Client: Which surface of the target does the binder cover?

Consultant: The target is an Escherichia coli transcriptional regulator of the FaeA/PapI family. The binder, a nanobody, covers one face of its first helix, the end of a later helix, nearby loops and the C-terminal strand. All structures and binding effects here are computed, with none measured in a laboratory.

Client: Here is the target: MNKNIAENIISFMEGQKKSAGRTFFSSREIAGAISLTVHQVRTGLEMLQAAGVVEKVKVRGENAWRWYLF

And the starting nanobody: EVQLQASGGGLVQPGGSLRLSCAASGITVSNYRMSWYRQAPGKQREVVATIYLKGYIYYQDSVEGRFTISRDMAKNTVYLQMNSLKPEDTAVYFCNARLGPSEDGDYWGQGTQVTVSS

Computed backbone of the complex, before any changes:
Amino acid sequence: MNKNIAENIISFMEGQKKSAGRTFFSSREIAGAISLTVHQVRTGLEMLQAAGVVEKVKVRGENAWRWYLF
Amino acid sequence: EVQLQASGGGLVQPGGSLRLSCAASGITVSNYRMSWYRQAPGKQREVVATIYLKGYIYYQDSVEGRFTISRDMAKNTVYLQMNSLKPEDTAVYFCNARLGPSEDGDYWGQGTQVTVSS
Repeated sequence: MNKNIAENIISFMEGQKKSAGRTFFSSREIAGAISLTVHQVRTGLEMLQAAGVVEKVKVRGENAWRWYLF
Repeated sequence: EVQLQASGGGLVQPGGSLRLSCAASGITVSNYRMSWYRQAPGKQREVVATIYLKGYIYYQDSVEGRFTISRDMAKNTVYLQMNSLKPEDTAVYFCNARLGPSEDGDYWGQGTQVTVSS
């Protein structure tokens, strides 16, 4: 079967790490990149956090939380 | 003095199997995100499989269903079982351990060559 939402999120984040060295992401940018709603992405990220794949972090000097891929 | 010792590479015919081992010292594998990467000549290193701290597993599309990543906590070792090998799997395979965003815990082992002859 096709990749689930969680695998699509990981594939995007891994691709950005490879191409641009990025490990911190917002839900909005992930949603835009993989053509899902922000709600769907947040639900997927919360599941991945519970599974130890990502961590929600607050970057000092920013107004919003970011997601870190381990 | 963290070491990741990768082994198990070799020459194999298409359709064959190999098991790679990554024996760790200086870290406990269950405390790290553990990955296998590969690099073919002239190409960038790419993730093959990852096992995360709580046991969630990610595979690159091209290997899913053929490769299996696993950990043996008693031996502090990570494995990559590679079945149904194809010439396109030919690469040097590297073991990687990473801890977190602020940590200096991005460790790499030496590579082990896997060659799948057509």

Numbering is sequential, without an antibody scheme. Mutations are always the binder's, and the residues they touch are the target's. The first round is Tyr52Glu/Gly100Leu. Tyr52 in CDR2 rests on Val53, Leu69 and Phe70, while Gly100's backbone in CDR3 hydrogen-bonds to Tyr68. What happens?

Consultant: The pair is predicted to be strongly deleterious, leaving no reliable pose. A charge may suit that hydrophobic patch poorly, but either mutation could be responsible. The starting design remains the parent, the best so far.

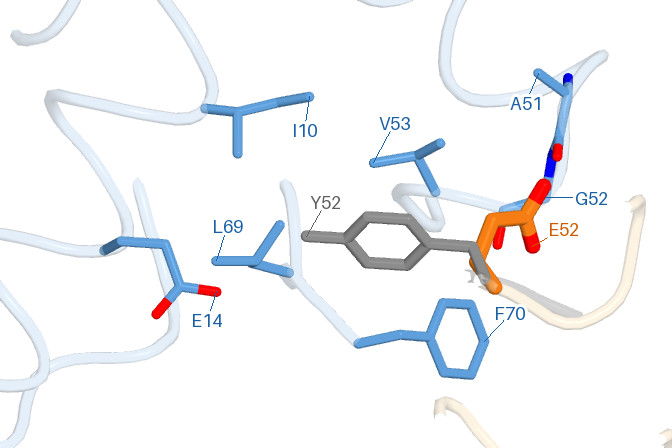
Tyr52Glu overlaid on the parent's pose near target Val53, Leu69 and Phe70, with the old side chain gray, the new orange and the target blue. Each close-up shows one of several predicted models, with close polar atoms joined by dashes; some don't hold up in repeat predictions, and the text doesn't count them.

Client: And Tyr52Arg alone, on the same patch?

Consultant: It is far less likely to bind, by the model, and finds no convincing placement. Arginine probably cannot replace a ring against nonpolar side chains.

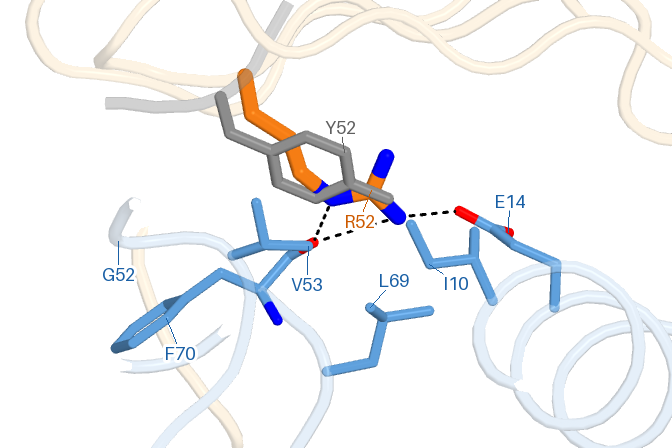
Tyr52Arg beside target Val53, Leu69 and Phe70.

Client: What about Lys54Phe/Tyr58Ile in CDR2? Lys54 hydrogen-bonds to Ala50's backbone and touches Ala51 and Gly52; Tyr58 lies against Ile10.

Consultant: That is predicted to be deleterious, with an uncertain pose. Phenylalanine cannot donate lysine's hydrogen bond, though shrinking position 58 may matter too.

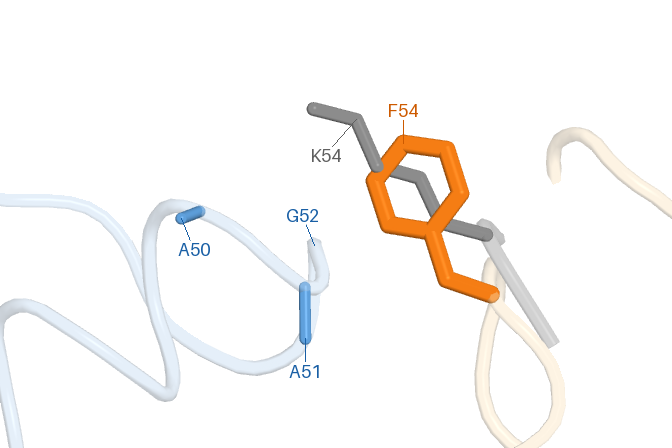
Lys54Phe beside target Ala50, Ala51 and Gly52.

Client: Next is Arg33Gln/Tyr56Pro. Arg33 in CDR1 salt-bridges Glu14 and touches Phe70, near the like-charged Lys17. Tyr56 in CDR2 nestles among Ile10, Leu48, Ala51 and Val53.

Consultant: By the model, this is much less likely to bind, and no clear complex forms. Losing the charge, losing the ring or proline's backbone constraint could each contribute.

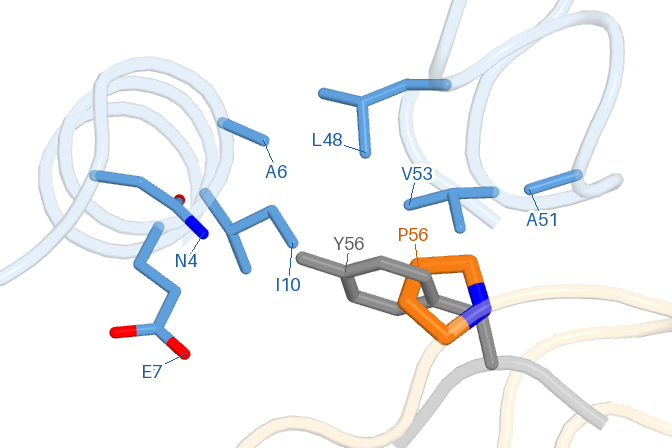
Tyr56Pro overlaid on the parent's pose near target Ile10, Leu48, Ala51 and Val53.

Client: Arg33Leu/Leu99Met replaces that salt-bridging arginine and a CDR3 leucine that grazes Phe70.

Consultant: The predicted effect is severely deleterious, without a dependable pose. Both rounds replacing Arg33 suggest it matters, but neither isolates it.

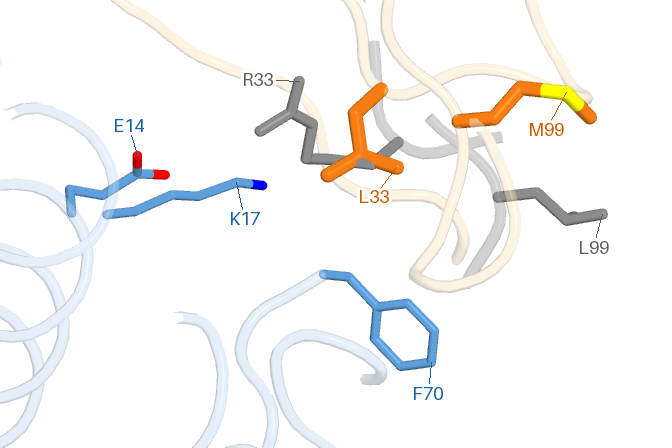
Arg33Leu/Leu99Met with target Glu14, Lys17 and Phe70.

Client: Does Gly100Trp change much, given the glycine's backbone bond to Tyr68?

Consultant: It is predicted to be neutral, so the parent stays. Tryptophan only brushes Tyr68 and Phe70, apparently finding room but no pocket.

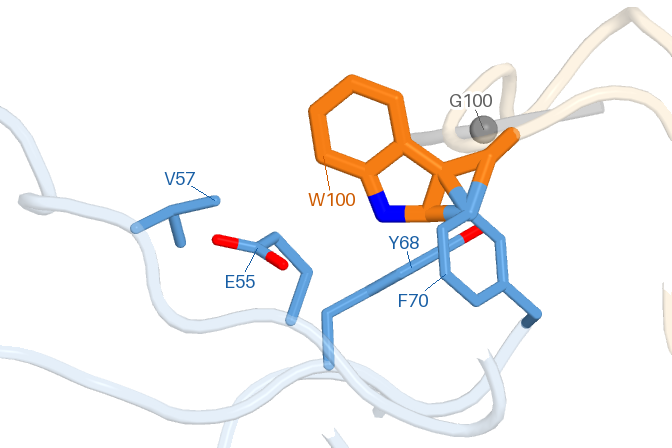
Gly100Trp near target Tyr68 and Phe70.

Client: And Tyr56Ile/Pro101Val? Tyr56 occupies the hollow by Ile10, and Pro101 in CDR3 sits against Phe24 and Tyr68.

Consultant: Together they are predicted to be highly deleterious, and the docking becomes uncertain. Both replacements are hydrophobic, so shape may matter at one or both sites.

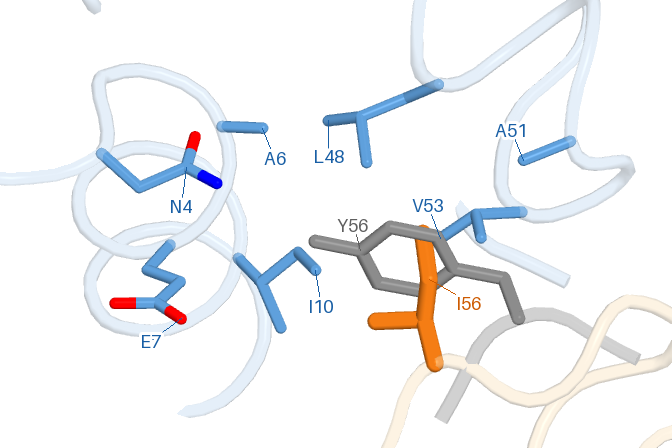
Tyr56Ile beside target Ile10, Leu48, Ala51 and Val53.

Client: What of Leu99Asn, where leucine hardly reaches Phe70?

Consultant: This variant is more likely to bind, by the model, and becomes the parent. Asparagine touches Phe70 just as faintly. Binder Arg98 no longer sits near Lys17, while binder Asp61 loses its salt bridge to Lys3. Relieved repulsion might help, but the contacts offer no clear explanation.

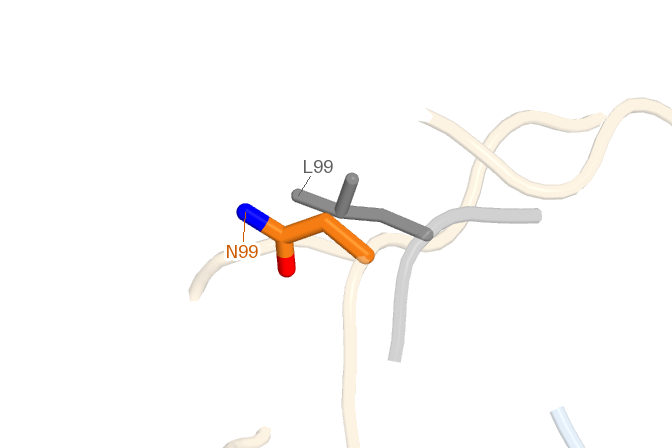
Leu99Asn, with no target residue close enough to draw.

Client: In this parent Tyr56 contacts Ile10 and Val53. How does Tyr56Phe fare?

Consultant: It is predicted to be deleterious. Phenylalanine keeps both contacts and adds Ala51, so lost contacts don't explain it. The hydroxyl may contribute, despite having no evident partner.

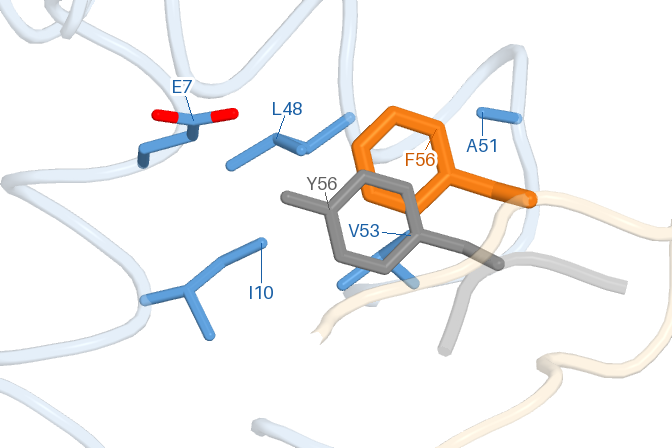
Tyr56Phe beside target Ile10, Ala51 and Val53.

Client: Then Lys54Val/Asn99Thr. Lys54 bonds to Ala50's backbone and touches Ala51; Asn99 skims Phe70.

Consultant: Binding is far less likely, by the model, with no settled pose. Lys54 had more contacts to lose, though the pair cannot assign blame.

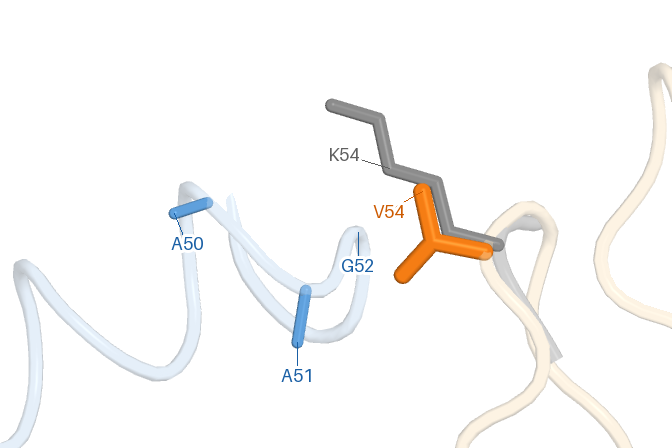
Lys54Val overlaid on the parent's pose near target Ala50, Ala51 and Gly52.

Client: And Tyr52Val/Arg98Pro? Tyr52 now hydrogen-bonds to Glu14 besides covering its patch, and Arg98 in CDR3 hydrogen-bonds to Tyr68.

Consultant: They are predicted to be strongly deleterious, leaving the complex unresolved. Neither new side chain can make those bonds, and proline may distort the loop.

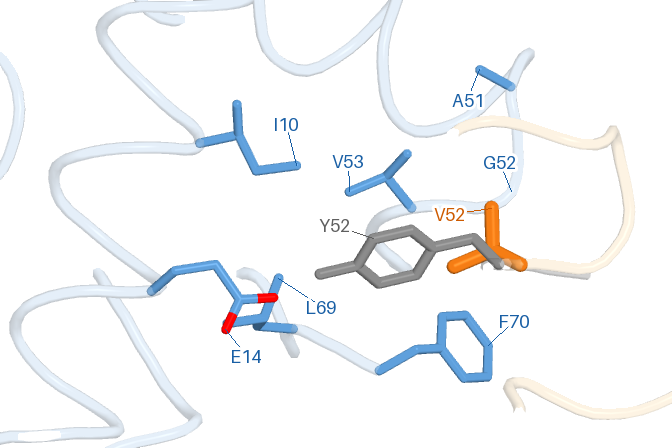
Tyr52Val overlaid on the parent's pose near target Glu14, Val53, Leu69 and Phe70.

Client: Tyr52Leu puts an aliphatic residue where the ring meets Val53, Leu69 and Phe70.

Consultant: The model makes it much less likely to bind, with no trustworthy pose. Hydrophobicity alone seems insufficient; tyrosine's flat ring, its hydroxyl or both appear necessary.

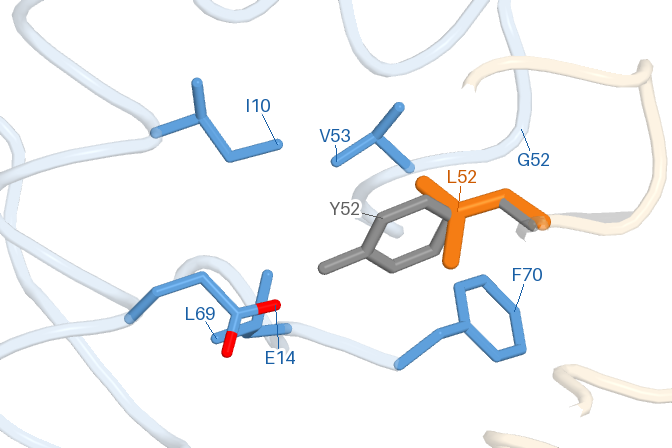
Tyr52Leu overlaid on the parent's pose near target Val53, Leu69 and Phe70.

Client: What about Lys54Val alone, at the Ala50 and Ala51 contact?

Consultant: It is predicted to be severely deleterious even without Asn99Thr, again lacking a firm pose. Lysine probably caps the helix end, where backbone carbonyls favor a positive donor. Neither valine nor phenylalanine offers that.

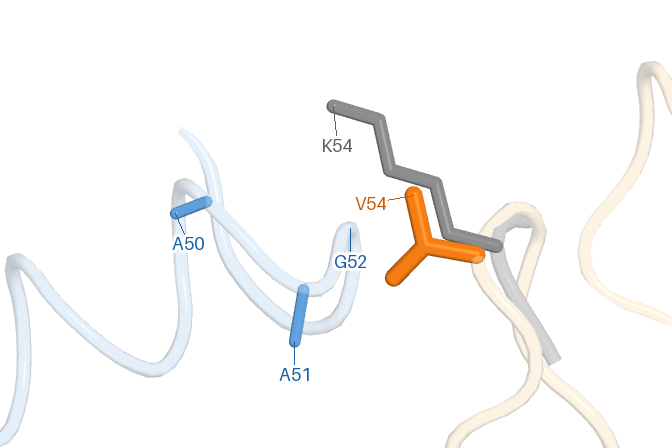
Lys54Val overlaid on the parent's pose near target Ala50, Ala51 and Gly52.

Client: Tyr52Lys/Arg98Tyr changes the ring on Val53, Leu69 and Phe70, plus the arginine bonded to Tyr68.

Consultant: This pair is far less likely to bind, by the model, and has no credible placement. That fits the other replacements of Tyr52, so it says little about Tyr98.

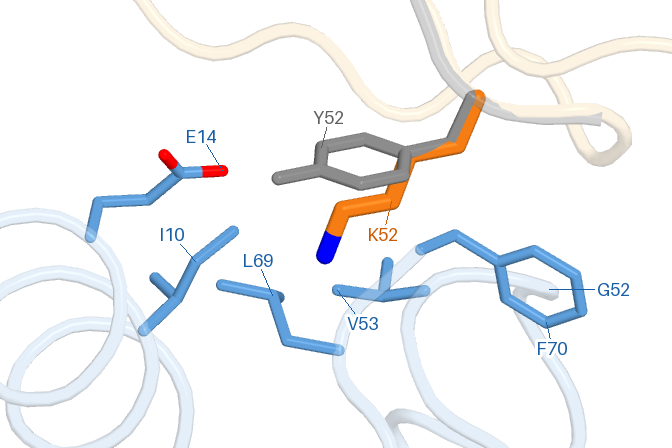
Tyr52Lys overlaid on the parent's pose near target Val53, Leu69 and Phe70.

Client: And Pro101Val alone, where proline meets Phe24 and Tyr68?

Consultant: The prediction is deleterious. Valine loses Phe24 and scarcely reaches Tyr68. Contacts shift elsewhere: binder Arg33 bridges to Glu14, but binder Arg98 again approaches Lys17. Proline's compact ring probably fits the aromatics and steadies the loop.

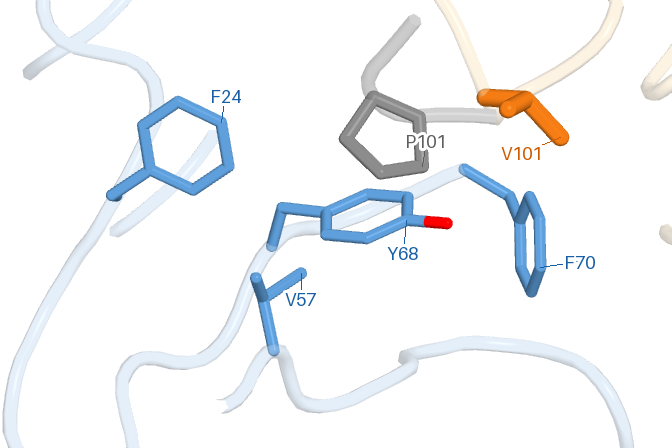
Pro101Val near target Phe24, Tyr68 and Phe70.

Client: How about Tyr56Ser, at the contact with Ile10 and Val53?

Consultant: It is predicted to be highly deleterious, with no well-defined pose. A hydroxyl without the ring presumably leaves the hollow empty. With the phenylalanine result, this suggests the whole tyrosine matters.

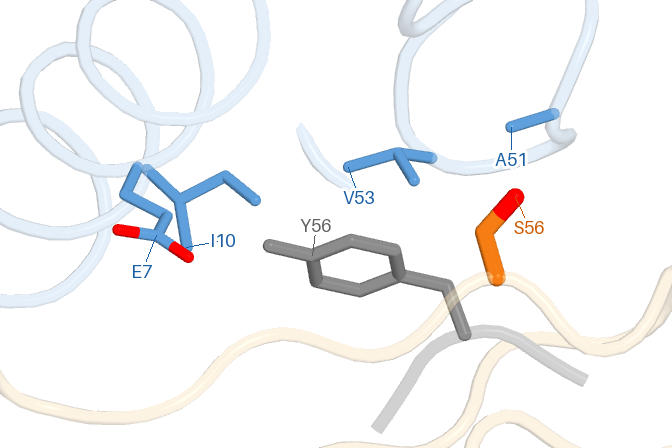
Tyr56Ser beside target Ile10, Ala51 and Val53.

Client: Now Arg98Tyr alone, replacing the arginine bonded to Tyr68.

Consultant: By the model it is far more likely to bind, and it becomes the parent. Tyr98 lies against Phe70. Binder Tyr58 gains a hydrogen bond to Ser11 and binder Pro101 reaches Thr23, although binder Glu46 loses its bridge to Lys18 and binder Tyr52 its bond to Glu14. An uncharged ring plausibly suits a site between Phe70 and Lys17. The earlier pair's loss therefore points to Tyr52Lys.

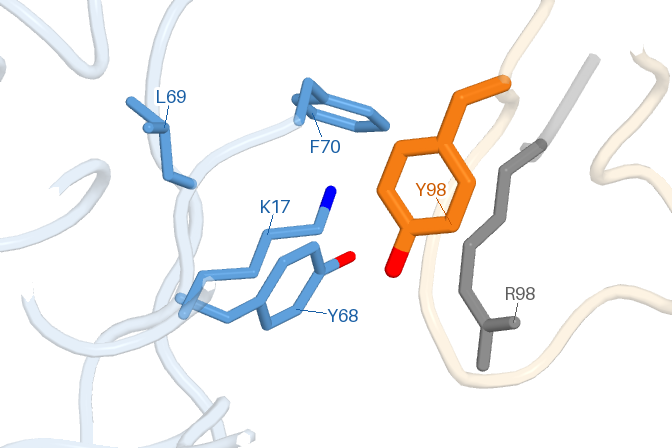
Arg98Tyr with target Lys17, Tyr68 and Phe70.

Client: What about Leu53Val/Tyr58Trp in CDR2? Leu53 touches Phe70; Tyr58 touches Ile10 and hydrogen-bonds to Ser11.

Consultant: The pair is predicted to be beneficial and is carried forward. The binder's Val53 makes no lasting contact, while Trp58 spans Ile10, Ser11 and Glu14 and keeps the hydrogen bond. Binder Glu46 regains Lys18. The broader ring may cover the helix better, but neither mutation is tested alone.

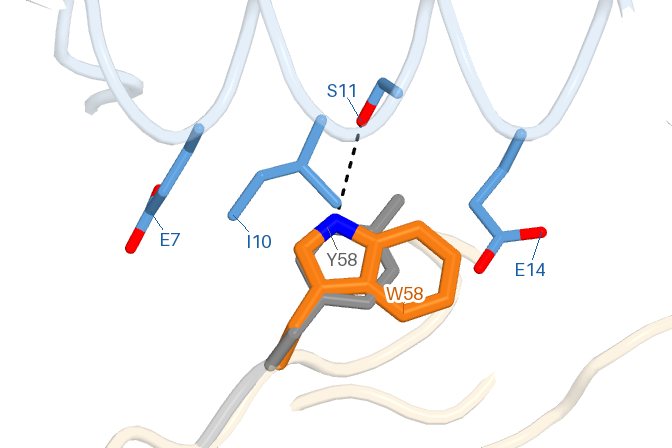
Tyr58Trp beside target Ile10, Ser11 and Glu14.

Client: And Asn99Phe/Gly100Ala? Asn99 grazes Phe70, and Gly100 lightly touches Tyr68 and Phe70.

Consultant: They are predicted to be strongly deleterious, so the parent stands. Ala100 presses against Tyr68 and Phe70, Phe99 finds no steady partner, and binder Arg33 loses its hydrogen bond and packing with Phe70. The Glu46 bridge to Lys18 goes too. The loop may shift; since tryptophan was tolerated at 100 in an earlier parent, bulk there is a doubtful explanation.

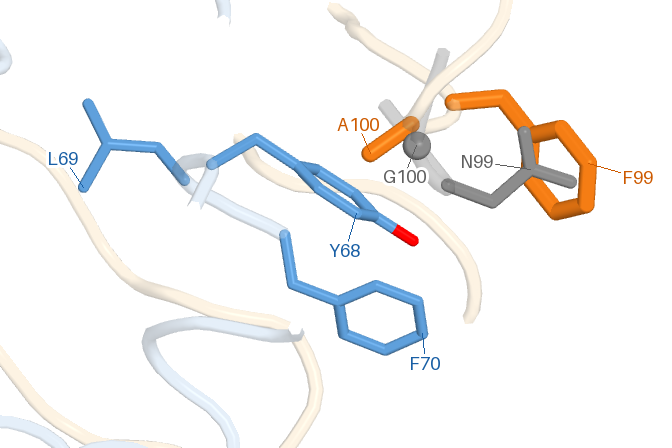
Asn99Phe/Gly100Ala with target Tyr68, Leu69 and Phe70.

Client: Which design is best overall?

Consultant: The one carrying Leu53Val/Tyr58Trp/Arg98Tyr/Leu99Asn. By the model it is far more likely to bind than the start, with a confidently predicted interface: EVQLQASGGGLVQPGGSLRLSCAASGITVSNYRMSWYRQAPGKQREVVATIYVKGYIWYQDSVEGRFTISRDMAKNTVYLQMNSLKPEDTAVYFCNAYNGPSEDGDYWGQGTQVTVSS

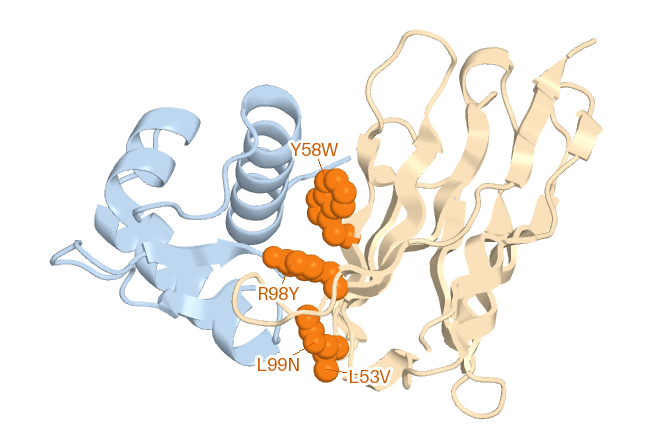
The final complex, target pale blue and binder pale orange, with side chains that differ from the start as orange spheres.

Client: So what does this target want from a binder?

Consultant: The predictions favor aromatic rings on its hydrophobic patches: Tyr52 on the target's Val53, Leu69 and Phe70, Tyr56 in the hollow by Ile10, and Tyr98 on Phe70. They also favor Lys54 at Ala50's backbone, Pro101 against Phe24 and Tyr68, and asparagine over leucine at 99. Trp58 along the first helix and Arg33 at Phe70 are supported only by paired mutations. At the edges, binder Glu46 and Asp61 pair with Lys18 and Lys3.

The predictions argue against charged or aliphatic replacements for Tyr52, trimming Tyr56 even by its hydroxyl, and nonpolar residues at 54. They give no reason to add bulk at 99 or 100, where large rings find little to touch.